The target is a peptidyl-prolyl cis-trans isomerase from Hymenobacteraceae.

Target sequence: MQQLLKRSALWQLLLAFSFLLGLTSCGDEPDPYDPYANYDYEAQAKADDAMIQAYFKANNITDTVKTASGLYYKVLKPGTGAKPVAGQKVSVHYIGKLVQNEYVFDSSWKRVYPFEFQVGAGKVIKGWDEGLPLMQEGEKAILFIPSHLGYGPVGSYPSIPSGAPLMFEVDLLDIL

Starting binder sequence: DPDSEAFSYEDMKLFRMLMRMGKSMYKMFLKEGVDSVRDAEVESFEKIMKKLMELLEKMAKQLQ

In silico complex, binder last:
């Protein structure tokens, strides 16, 4: 139900945006600033990893686990429960920051209520869909997310620039 | 508010940047298929659209 409503909203947004393209005369000229044009994903992944490792060195962070995708994971407080699997709904608290300057771009703590989502369903960025199954219920961890597992070449207006690695402190409160 | 800031050079720069970002996302969504778009990407596109509409409204008020 929620996915169908989100898809309908996306179609409406795409239609509205296509109208804006016609009104603004932005459609015909090559755009040297197009974040996807000539984007070198391999070079960006290397730069992201270097920035994350530089952050580790500057903050004396050791004991991270690196996955094959380039995600880094570190337990801050171990949990005692099961690990969530794809399809399960979870309840979390989190703080999201840019690795480059530690700017907090999002947090569930200011909203009082935990954030709930279905794991592995594309409801969150790829780094979370990969990272949450590594955690146990009751665990607090940090995820360090290269941009290809985050918001990629476009970023997320207004707070997340192009090609930005992210870090999230995540409290996995409950598997629902 | 008659003393509110009019549509500025900085507003135009932001409008152009957001149109560029939006065009990139638009092309990507159509290329990959609308059904494959993650909710976080839809929300990011919504924020761009919301700000674009706000800037257009501000521009329209200046032309009155």
């Amino acid at each position: 139900m929620q996915q169908l409503l989100k898809r309908s909203a996306l179609w409406q947004l795409l239609l509205a945006f296509s109208f804006l393209l016609g009104l603004t005369s932005c459609g015909d000229e090559p755009d040297p600033y197009d974040p996807y044009a000539n984007y070198d994903y391999e070079a960006q992944a290397k730069a992201d990893d270097a920035m994350i490792q530089a952050y580790f060195k500057a903050n004396n962070i050791t004991d991270t686990v690196k996955t094959a995708s380039g995600l880094y994971y570190k337990v801050l407080k171990p949990g005692t429960g099961a690990k969530p699997v794809a399809g399960q709904k979870v309840s979390v608290h989190y703080i999201g920051k840019l690795v480059q300057n530690e700017y907090v771009f999002d947090s569930s703590w200011k909203r009082v209520y935990p954030f709930e989502f279905q794991v592995g369903a594309g409801k969150v960025i790829k780094g979370w869909d990969e990272g949450l199954p590594l955690m146990q219920e009751g665990e607090k961890a940090i995820l360090f997310i290269p941009s290809h597992l985050g918001y990629g070449p476009v970023g997320s207006y207004p707070s997340i620039p192009s090609g930005a690695p992210l870090m999230f402190e995540v409290d996995l409160l409950d598997i629902l | 508010d008659p003393d509110s800031e009019a549509f500025s050079y900085e507003d135009m720069k932001l409008f152009r940047m957001l149109m560029r970002m939006g065009k990139s996302m638009y092309k990507m969504f159509l290329k990959e298929g609308v059904d494959s778009v993650r909710d976080a990407e839809v929300e990011s596109f919504e924020k761009i659209m919301k700000k674009l509409m706000e800037l257009l409204e501000k521009m329209a008020k200046q032309l009155q």

Every structure and binding outcome described here was computed, and none was measured.

## Step 1: Positions 24, 38 and 46

With Ser24Phe, Arg38Tyr and Glu46Lys, the binder was predicted to bind much worse. Ser24 had hydrogen-bonded to target Asp34, Arg38 had formed a salt bridge with target Asp129, and Glu46 had rested against target Leu13. Tyrosine cannot supply that salt bridge, but the variant could not be placed reliably, so the cause stayed open.

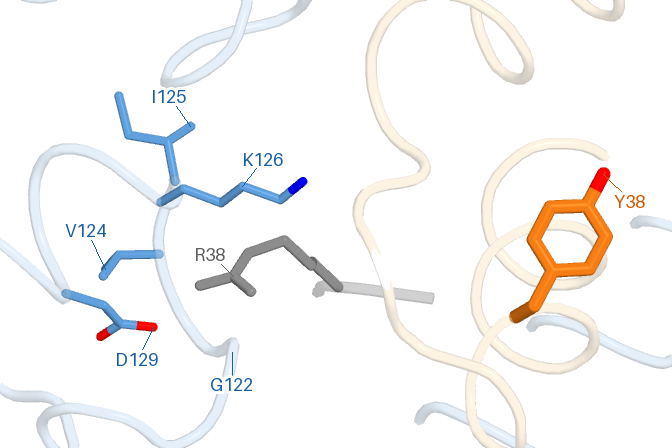
Arg38Tyr overlaid on the earlier pose near target Val124, Lys126 and Asp129, with the old side chain gray, the new one orange and target residues blue. The close-ups each come from a single predicted structure, whose polar contacts are dashed; only those that persist from model to model count as bonds in the text.

## Step 2: Positions 18, 51 and 52

Leu18Gln, Lys51Arg and Leu52Ile were predicted to impair binding severely. Binder Leu18 and Lys51 had both leaned on target Tyr157, and Leu52 on target Phe17 and Leu20. A polar amide and a beta-branched side chain may fit these surfaces less well than leucines, though no dependable complex emerged to show it.

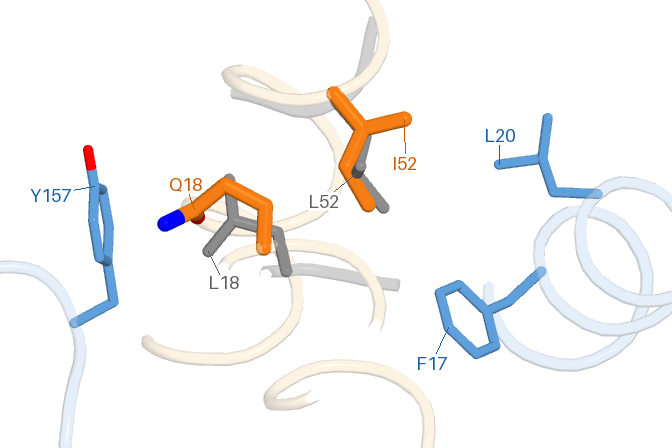
Leu52Ile and Leu18Gln with target Phe17, Leu20 and Tyr157.

## Step 3: Positions 14, 25 and 28

The combination of Leu14Val, Met25Val and Met28Trp was predicted to bind far worse. The original first-helix residues had met target Tyr157, Val154 and Tyr36, respectively. Valine has a shorter reach and favors helices less, while tryptophan needs more room. With the new pose uncertain, these remained possibilities.

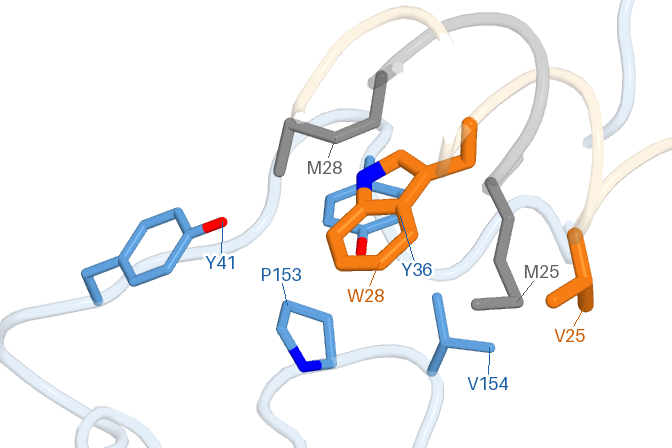
Met25Val and Met28Trp, superimposed on the earlier pose, with target Tyr36, Pro153 and Val154.

## Step 4: Positions 18, 34 and 40

Predicted binding was much worse after Leu18Arg, Val34Lys and Ala40Pro, and the binding mode was unresolved. Leu18 had contacted target Tyr157, loop residue Val34 target Leu10 and Trp11, and Ala40 target Tyr151. Charges at the nonpolar contacts, or proline near the start of the second helix, could have been responsible.

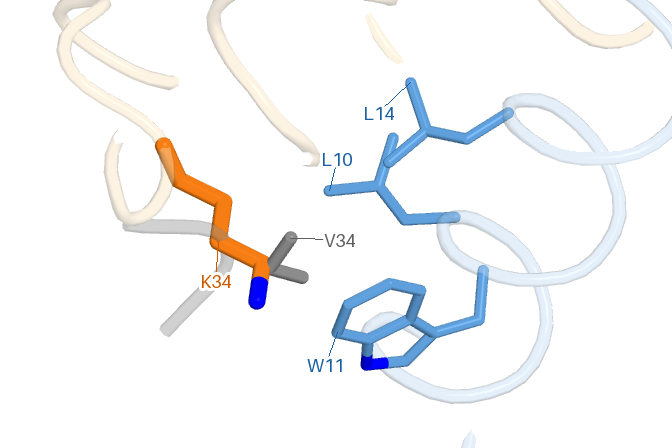
Val34Lys, laid onto the earlier pose, beside target Leu10, Trp11 and Leu14.

## Step 5: Position 38

On its own, Arg38Trp was predicted to bind worse. From the binder's loop, the arginine had lain against target Gly122 and Lys126, hydrogen-bonded to the Val124 backbone and paired with Asp129. Tryptophan still filled the site and reached Ile125, but made neither polar bond. Elsewhere, binder Ser44 gained a hydrogen bond to the target Gly155 backbone, while Ala40 lost target Tyr151. Bulk apparently could not replace arginine's charge and hydrogen bonding.

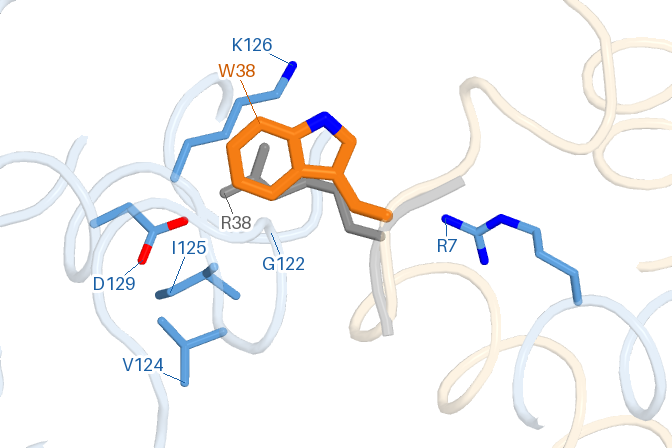
Arg38Trp among target Gly122, Val124, Ile125, Lys126 and Asp129.

## Step 6: Positions 22, 34 and 52

Gly22Arg, Val34Ile and Leu52Phe together were predicted to impair binding greatly. Gly22 had only grazed target Phe17, Val34 had sat against target Leu10 and Trp11, and Leu52 against target Phe17 and Leu20. Each replacement was larger, so crowding was plausible, but there was no trustworthy pose in which to check.

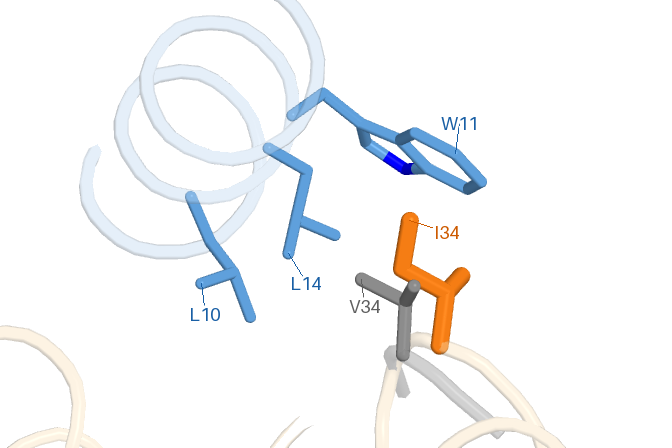
Val34Ile, overlaid on the earlier pose, near target Leu10, Trp11 and Leu14.

## Step 7: Position 24

Ser24Phe alone was predicted to improve binding, and this variant became the working design. Phenylalanine gave up serine's hydrogen bond to target Asp34, kept the contact with Tyr36 and extended to Pro153 and Val154. Binder Arg20 also picked up target Tyr36, and Ser44 bonded to the target Gly155 backbone.

Covering this nonpolar patch with a ring was probably worth more than the lost hydrogen bond. The result also suggested that the setback in step 1 involved Arg38Tyr, Glu46Lys or both.

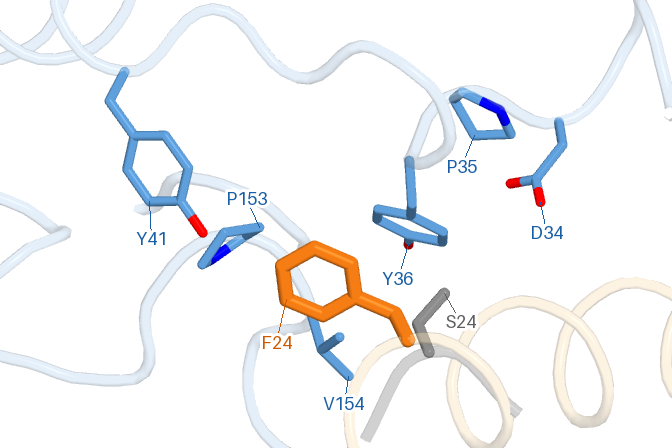
Ser24Phe with target Asp34, Tyr36, Pro153 and Val154.

## Step 8: Positions 35, 40 and 48

A variant carrying Asp35Thr, Ala40Ser and Ile48Met was predicted to bind much worse than the working design, with no convincing pose. Ala40 had touched target Tyr151, whereas Asp35 had only brushed target Arg7, and Ile48 target Val154 and Tyr157. These modest contacts did not explain so large a loss.

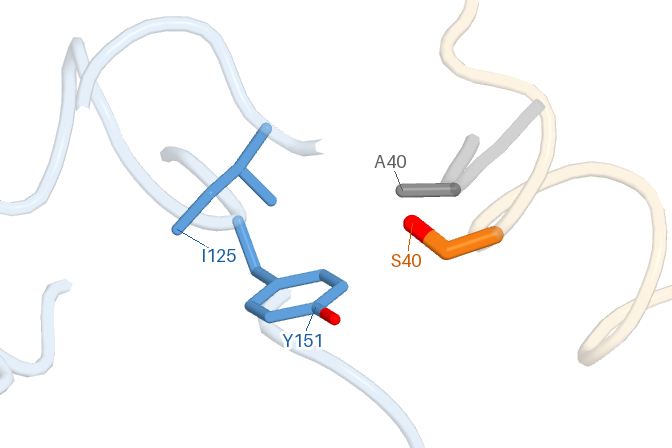
Ala40Ser, placed on the earlier pose, beside target Ile125 and Tyr151.

## Step 9: Positions 21, 37 and 38

Met21Trp, Val37Asp and Arg38Glu were predicted to impair binding sharply. Met21 had contacted target Tyr36 and Val154, while Val37 had lain against target Leu10 and bonded to Arg7 through its backbone. The variant's placement was unclear, but an acid beside Leu10 would be poorly matched, and Glu38 might repel target Asp129.

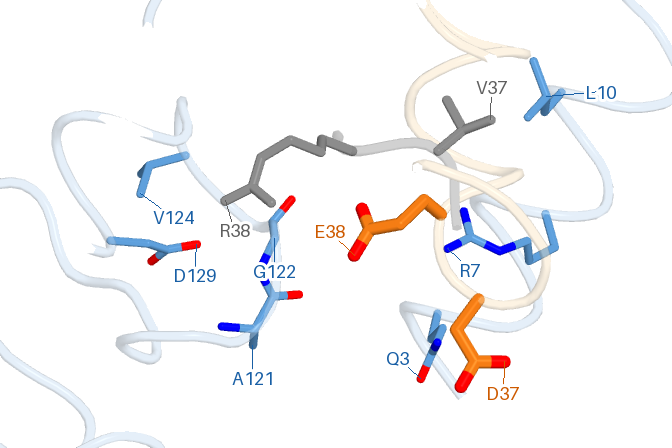
Arg38Glu and Val37Asp, superimposed on the earlier pose, with target Arg7, Leu10, Val124 and Asp129.

## Step 10: Positions 17, 21 and 28

With Met17Glu, Met21Lys and Met28Lys, the binder was predicted to bind better, and all three were carried forward. Lys21 preserved methionine's contacts with target Tyr36 and Val154 and added a hydrogen bond to the Val154 backbone. Lysine suits such a site because its hydrocarbon stem can cover nonpolar surface while its tip donates a bond.

Glu17 lost methionine's contact with target Tyr157, as did the unchanged binder Leu14. Position 28 had no persistent partner before or after. The new bond may have helped, but no mutation was tested separately.

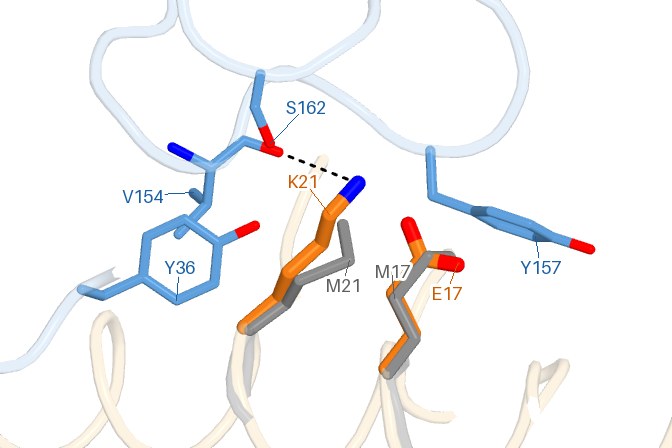
Met21Lys and Met17Glu with target Tyr36, Val154 and Tyr157.

## Step 11: Positions 21, 26 and 40

Much worse binding was predicted for Lys21Tyr, Tyr26Leu and Ala40Met, and the model did not settle on an arrangement. The mutations removed the amine bonded to target Val154, shrank a ring that had spanned target Leu14, Phe17, Ser18 and Leu21, and enlarged the residue facing target Tyr151. Any of these could have contributed.

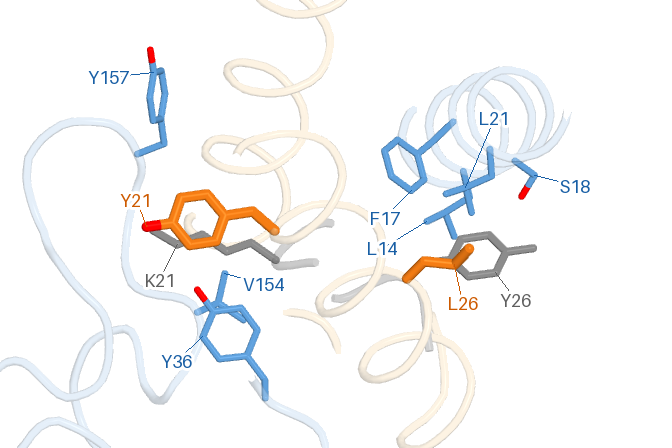
Tyr26Leu and Lys21Tyr with target Leu14, Phe17, Leu21, Tyr36 and Val154.

## Step 12: Positions 21, 38 and 48

Lys21Phe, Arg38Gln and Ile48Met gave a binder predicted to bind far worse. Phenylalanine cannot reproduce lysine's hydrogen bond to target Val154, nor glutamine the salt bridge to target Asp129. Ile48 had merely skimmed target Tyr157. The polar losses were the likelier explanation, although the modelled complex was too uncertain to confirm it.

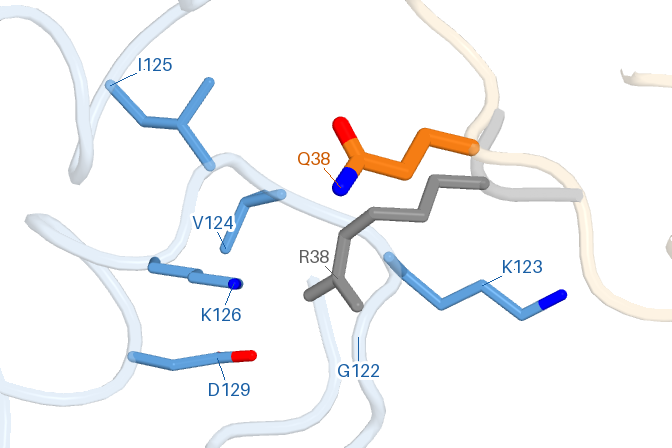
Arg38Gln near target Gly122, Val124, Lys126 and Asp129.

## Step 13: Positions 24, 30 and 44

Phe24Ala, Leu30Lys and Ser44Glu were predicted to impair binding heavily, leaving no credible pose. Alanine removed the ring covering target Tyr36, Pro153 and Val154, probably a cost given step 7. Leu30 had made only glancing contact with target Leu14. Ser44 had hydrogen-bonded to target Ser156, where a longer, charged side chain might not fit.

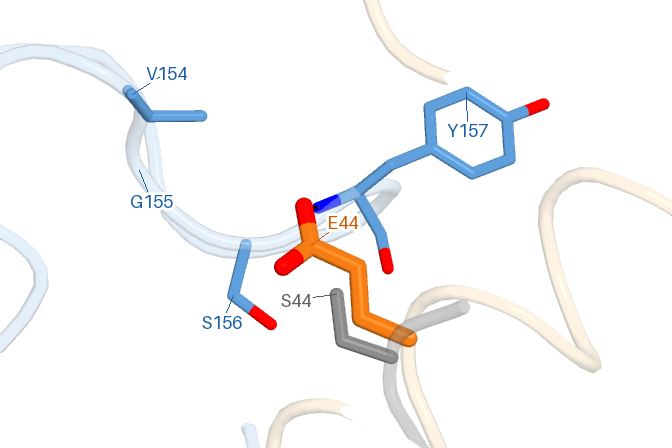
Ser44Glu beside target Gly155, Ser156 and Tyr157.

## Step 14: Position 38

The single mutation Arg38Ser was predicted to impair binding. Serine retained contact with target Gly122 but lost Lys126, the bond to the Val124 backbone and the Asp129 salt bridge. Since both a small polar residue and bulky tryptophan fell short, the site seemed to need arginine's combination of reach and positive charge.

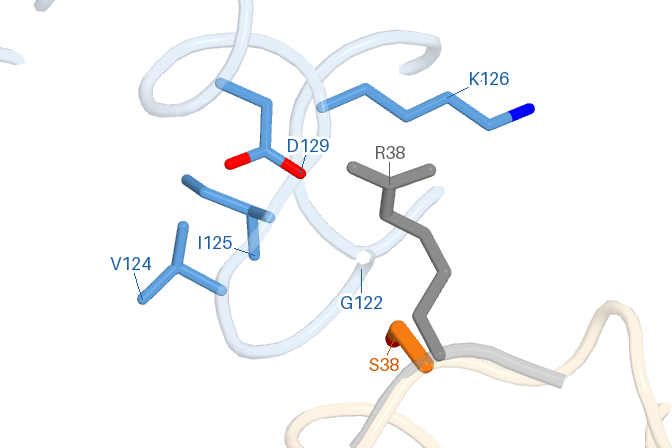
Arg38Ser with target Gly122, Val124, Lys126 and Asp129.

## Step 15: Positions 20, 29 and 47

After Arg20Ala, Phe29Gln and Lys47Asp, the binder was predicted to bind much worse. Arg20 had paired with target Asp31 and lain along Tyr33, Asp34 and Tyr36. Phe29 had contacted target Leu10, while Lys47 had scarcely reached target Tyr157 and Pro158. Losing the salt bridge or the ring might have mattered, but the variant's contacts could not be established.

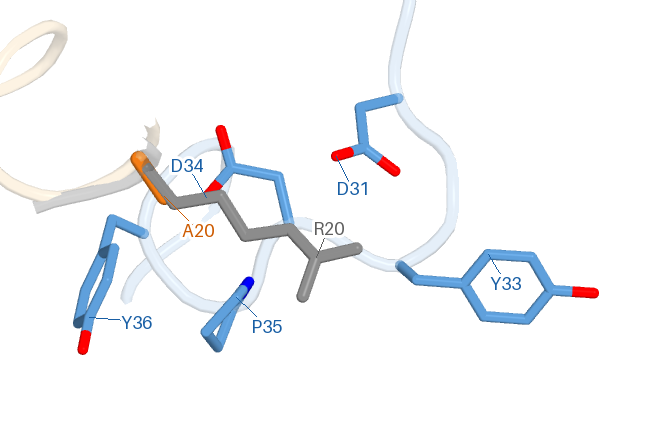
Arg20Ala, overlaid on the earlier pose, with target Asp31, Tyr33, Asp34 and Tyr36.

## Step 16: Positions 25, 38 and 45

Met25Gln, Arg38Glu and Phe45Ile were predicted to impair binding markedly. Gln25 still met target Val154, but Glu38 kept only target Lys126, losing both of arginine's polar bonds. Ile45 held target Leu13 while losing Leu14 and Phe17. Scattered gains, including binder Leu14 returning to target Tyr157, did not compensate. The thinner contacts at positions 38 and 45 probably shared the blame.

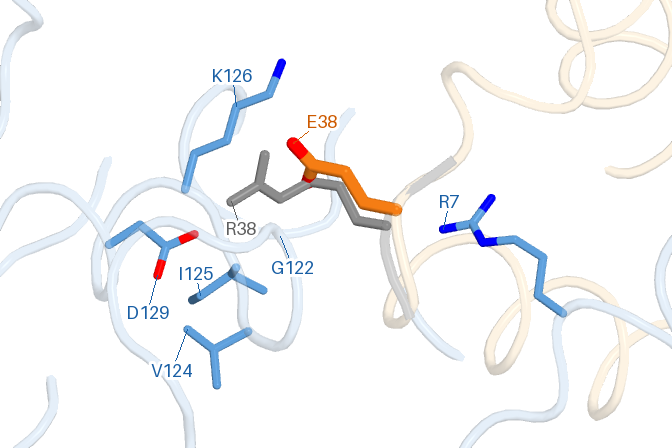
Arg38Glu near target Gly122, Val124, Lys126 and Asp129.

## Step 17: Positions 42, 44 and 51

Val42Tyr, Ser44Ala and Lys51Phe, all in the second helix, were predicted to improve binding and entered the working design. Where valine had touched only target Leu10, Tyr42 also covered Ala9 and Leu13. Ala44 stayed against target Ser156 without the hydrogen bond, and Phe51 added target Pro158 to the existing Tyr157 contact.

Elsewhere, binder Leu14 regained target Tyr157, Leu30 reached target Trp11, and Asp35 formed a salt bridge with target Arg7. Broader nonpolar coverage by the rings was a reasonable explanation, though individual contributions were not separated.

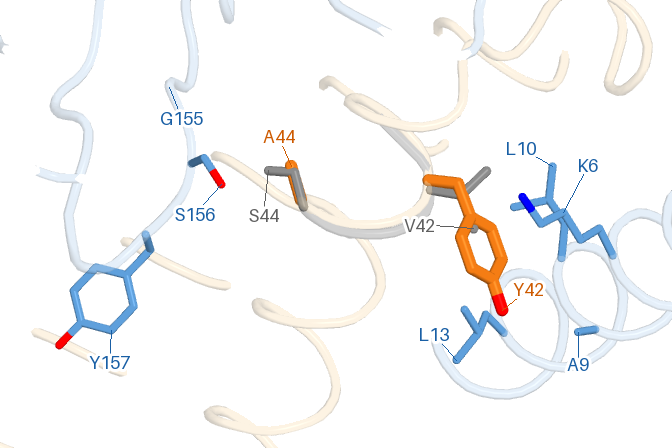
Val42Tyr and Ser44Ala with target Ala9, Leu10, Leu13 and Ser156.

## Step 18: Positions 20, 34 and 38

With Arg20Gly, Val34Asn and Arg38His, predicted binding was far worse. Gly20 lost the salt bridge to target Asp31 and retained only a faint touch on Tyr36. Asn34 kept target Trp11 but traded Leu10 for Arg7, bonding to it through the binder's backbone. His38 preserved arginine's contacts, including the hydrogen bond to target Val124, except for the Asp129 salt bridge. Losing both charge pairs probably contributed.

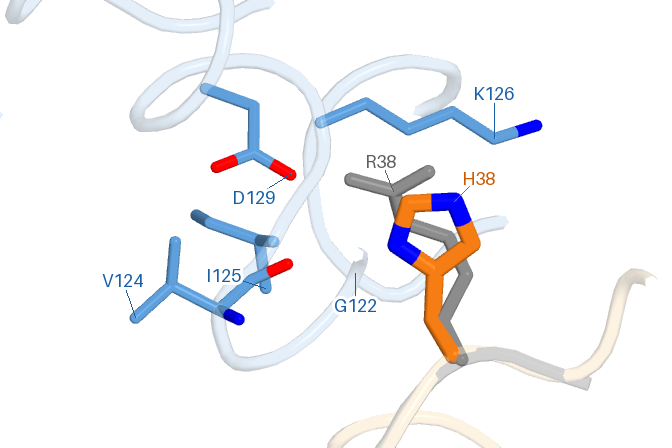
Arg38His among target Gly122, Val124, Lys126 and Asp129.

## The final design and the target's preferences

The best design came from step 17 and was predicted to bind far better than the start, with a confidently modelled interface. It carried Met17Glu, Met21Lys, Ser24Phe, Met28Lys, Val42Tyr, Ser44Ala and Lys51Phe.

Final binder sequence: DPDSEAFSYEDMKLFRELMRKGKFMYKKFLKEGVDSVRDAEYEAFEKIMKFLMELLEKMAKQLQ

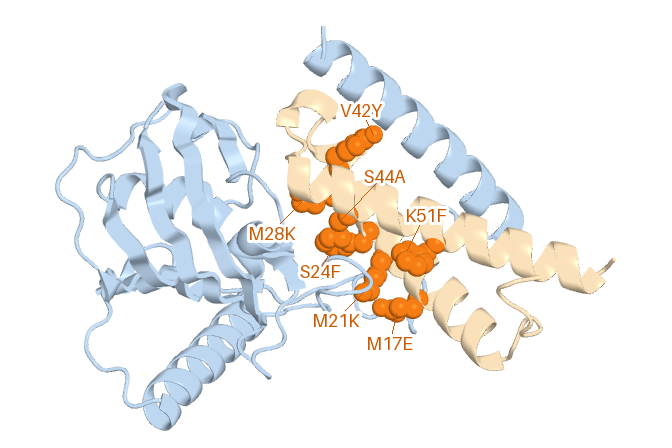
The final complex, with the target pale blue, the binder pale orange and side chains differing from the start as orange spheres.

The predictions favored broad nonpolar coverage of the target helix running from Ala9 to Thr24, supplied by binder Met19, Tyr26, Phe29, Val34, Tyr42, Phe45, Met49 and Leu52. Against the target's loops, they favored a ring at binder position 24 for Tyr36, Pro153 and Val154, and nonpolar residues such as Leu18 and Phe51 around Tyr157. Small side chains at binder positions 40 and 44 accompanied this arrangement.

Among polar contacts, the best-supported preference was binder Arg38, linking target Asp129 and the Val124 backbone. The favored design also paired binder Arg20 with target Asp31 and bonded Lys21 to the target Val154 backbone. The predictions argued against replacing Arg38 and, less directly because mutations came in groups, against removing Arg20 or Lys21, shrinking the aromatic contacts, or putting polar side chains against the target's nonpolar helix face.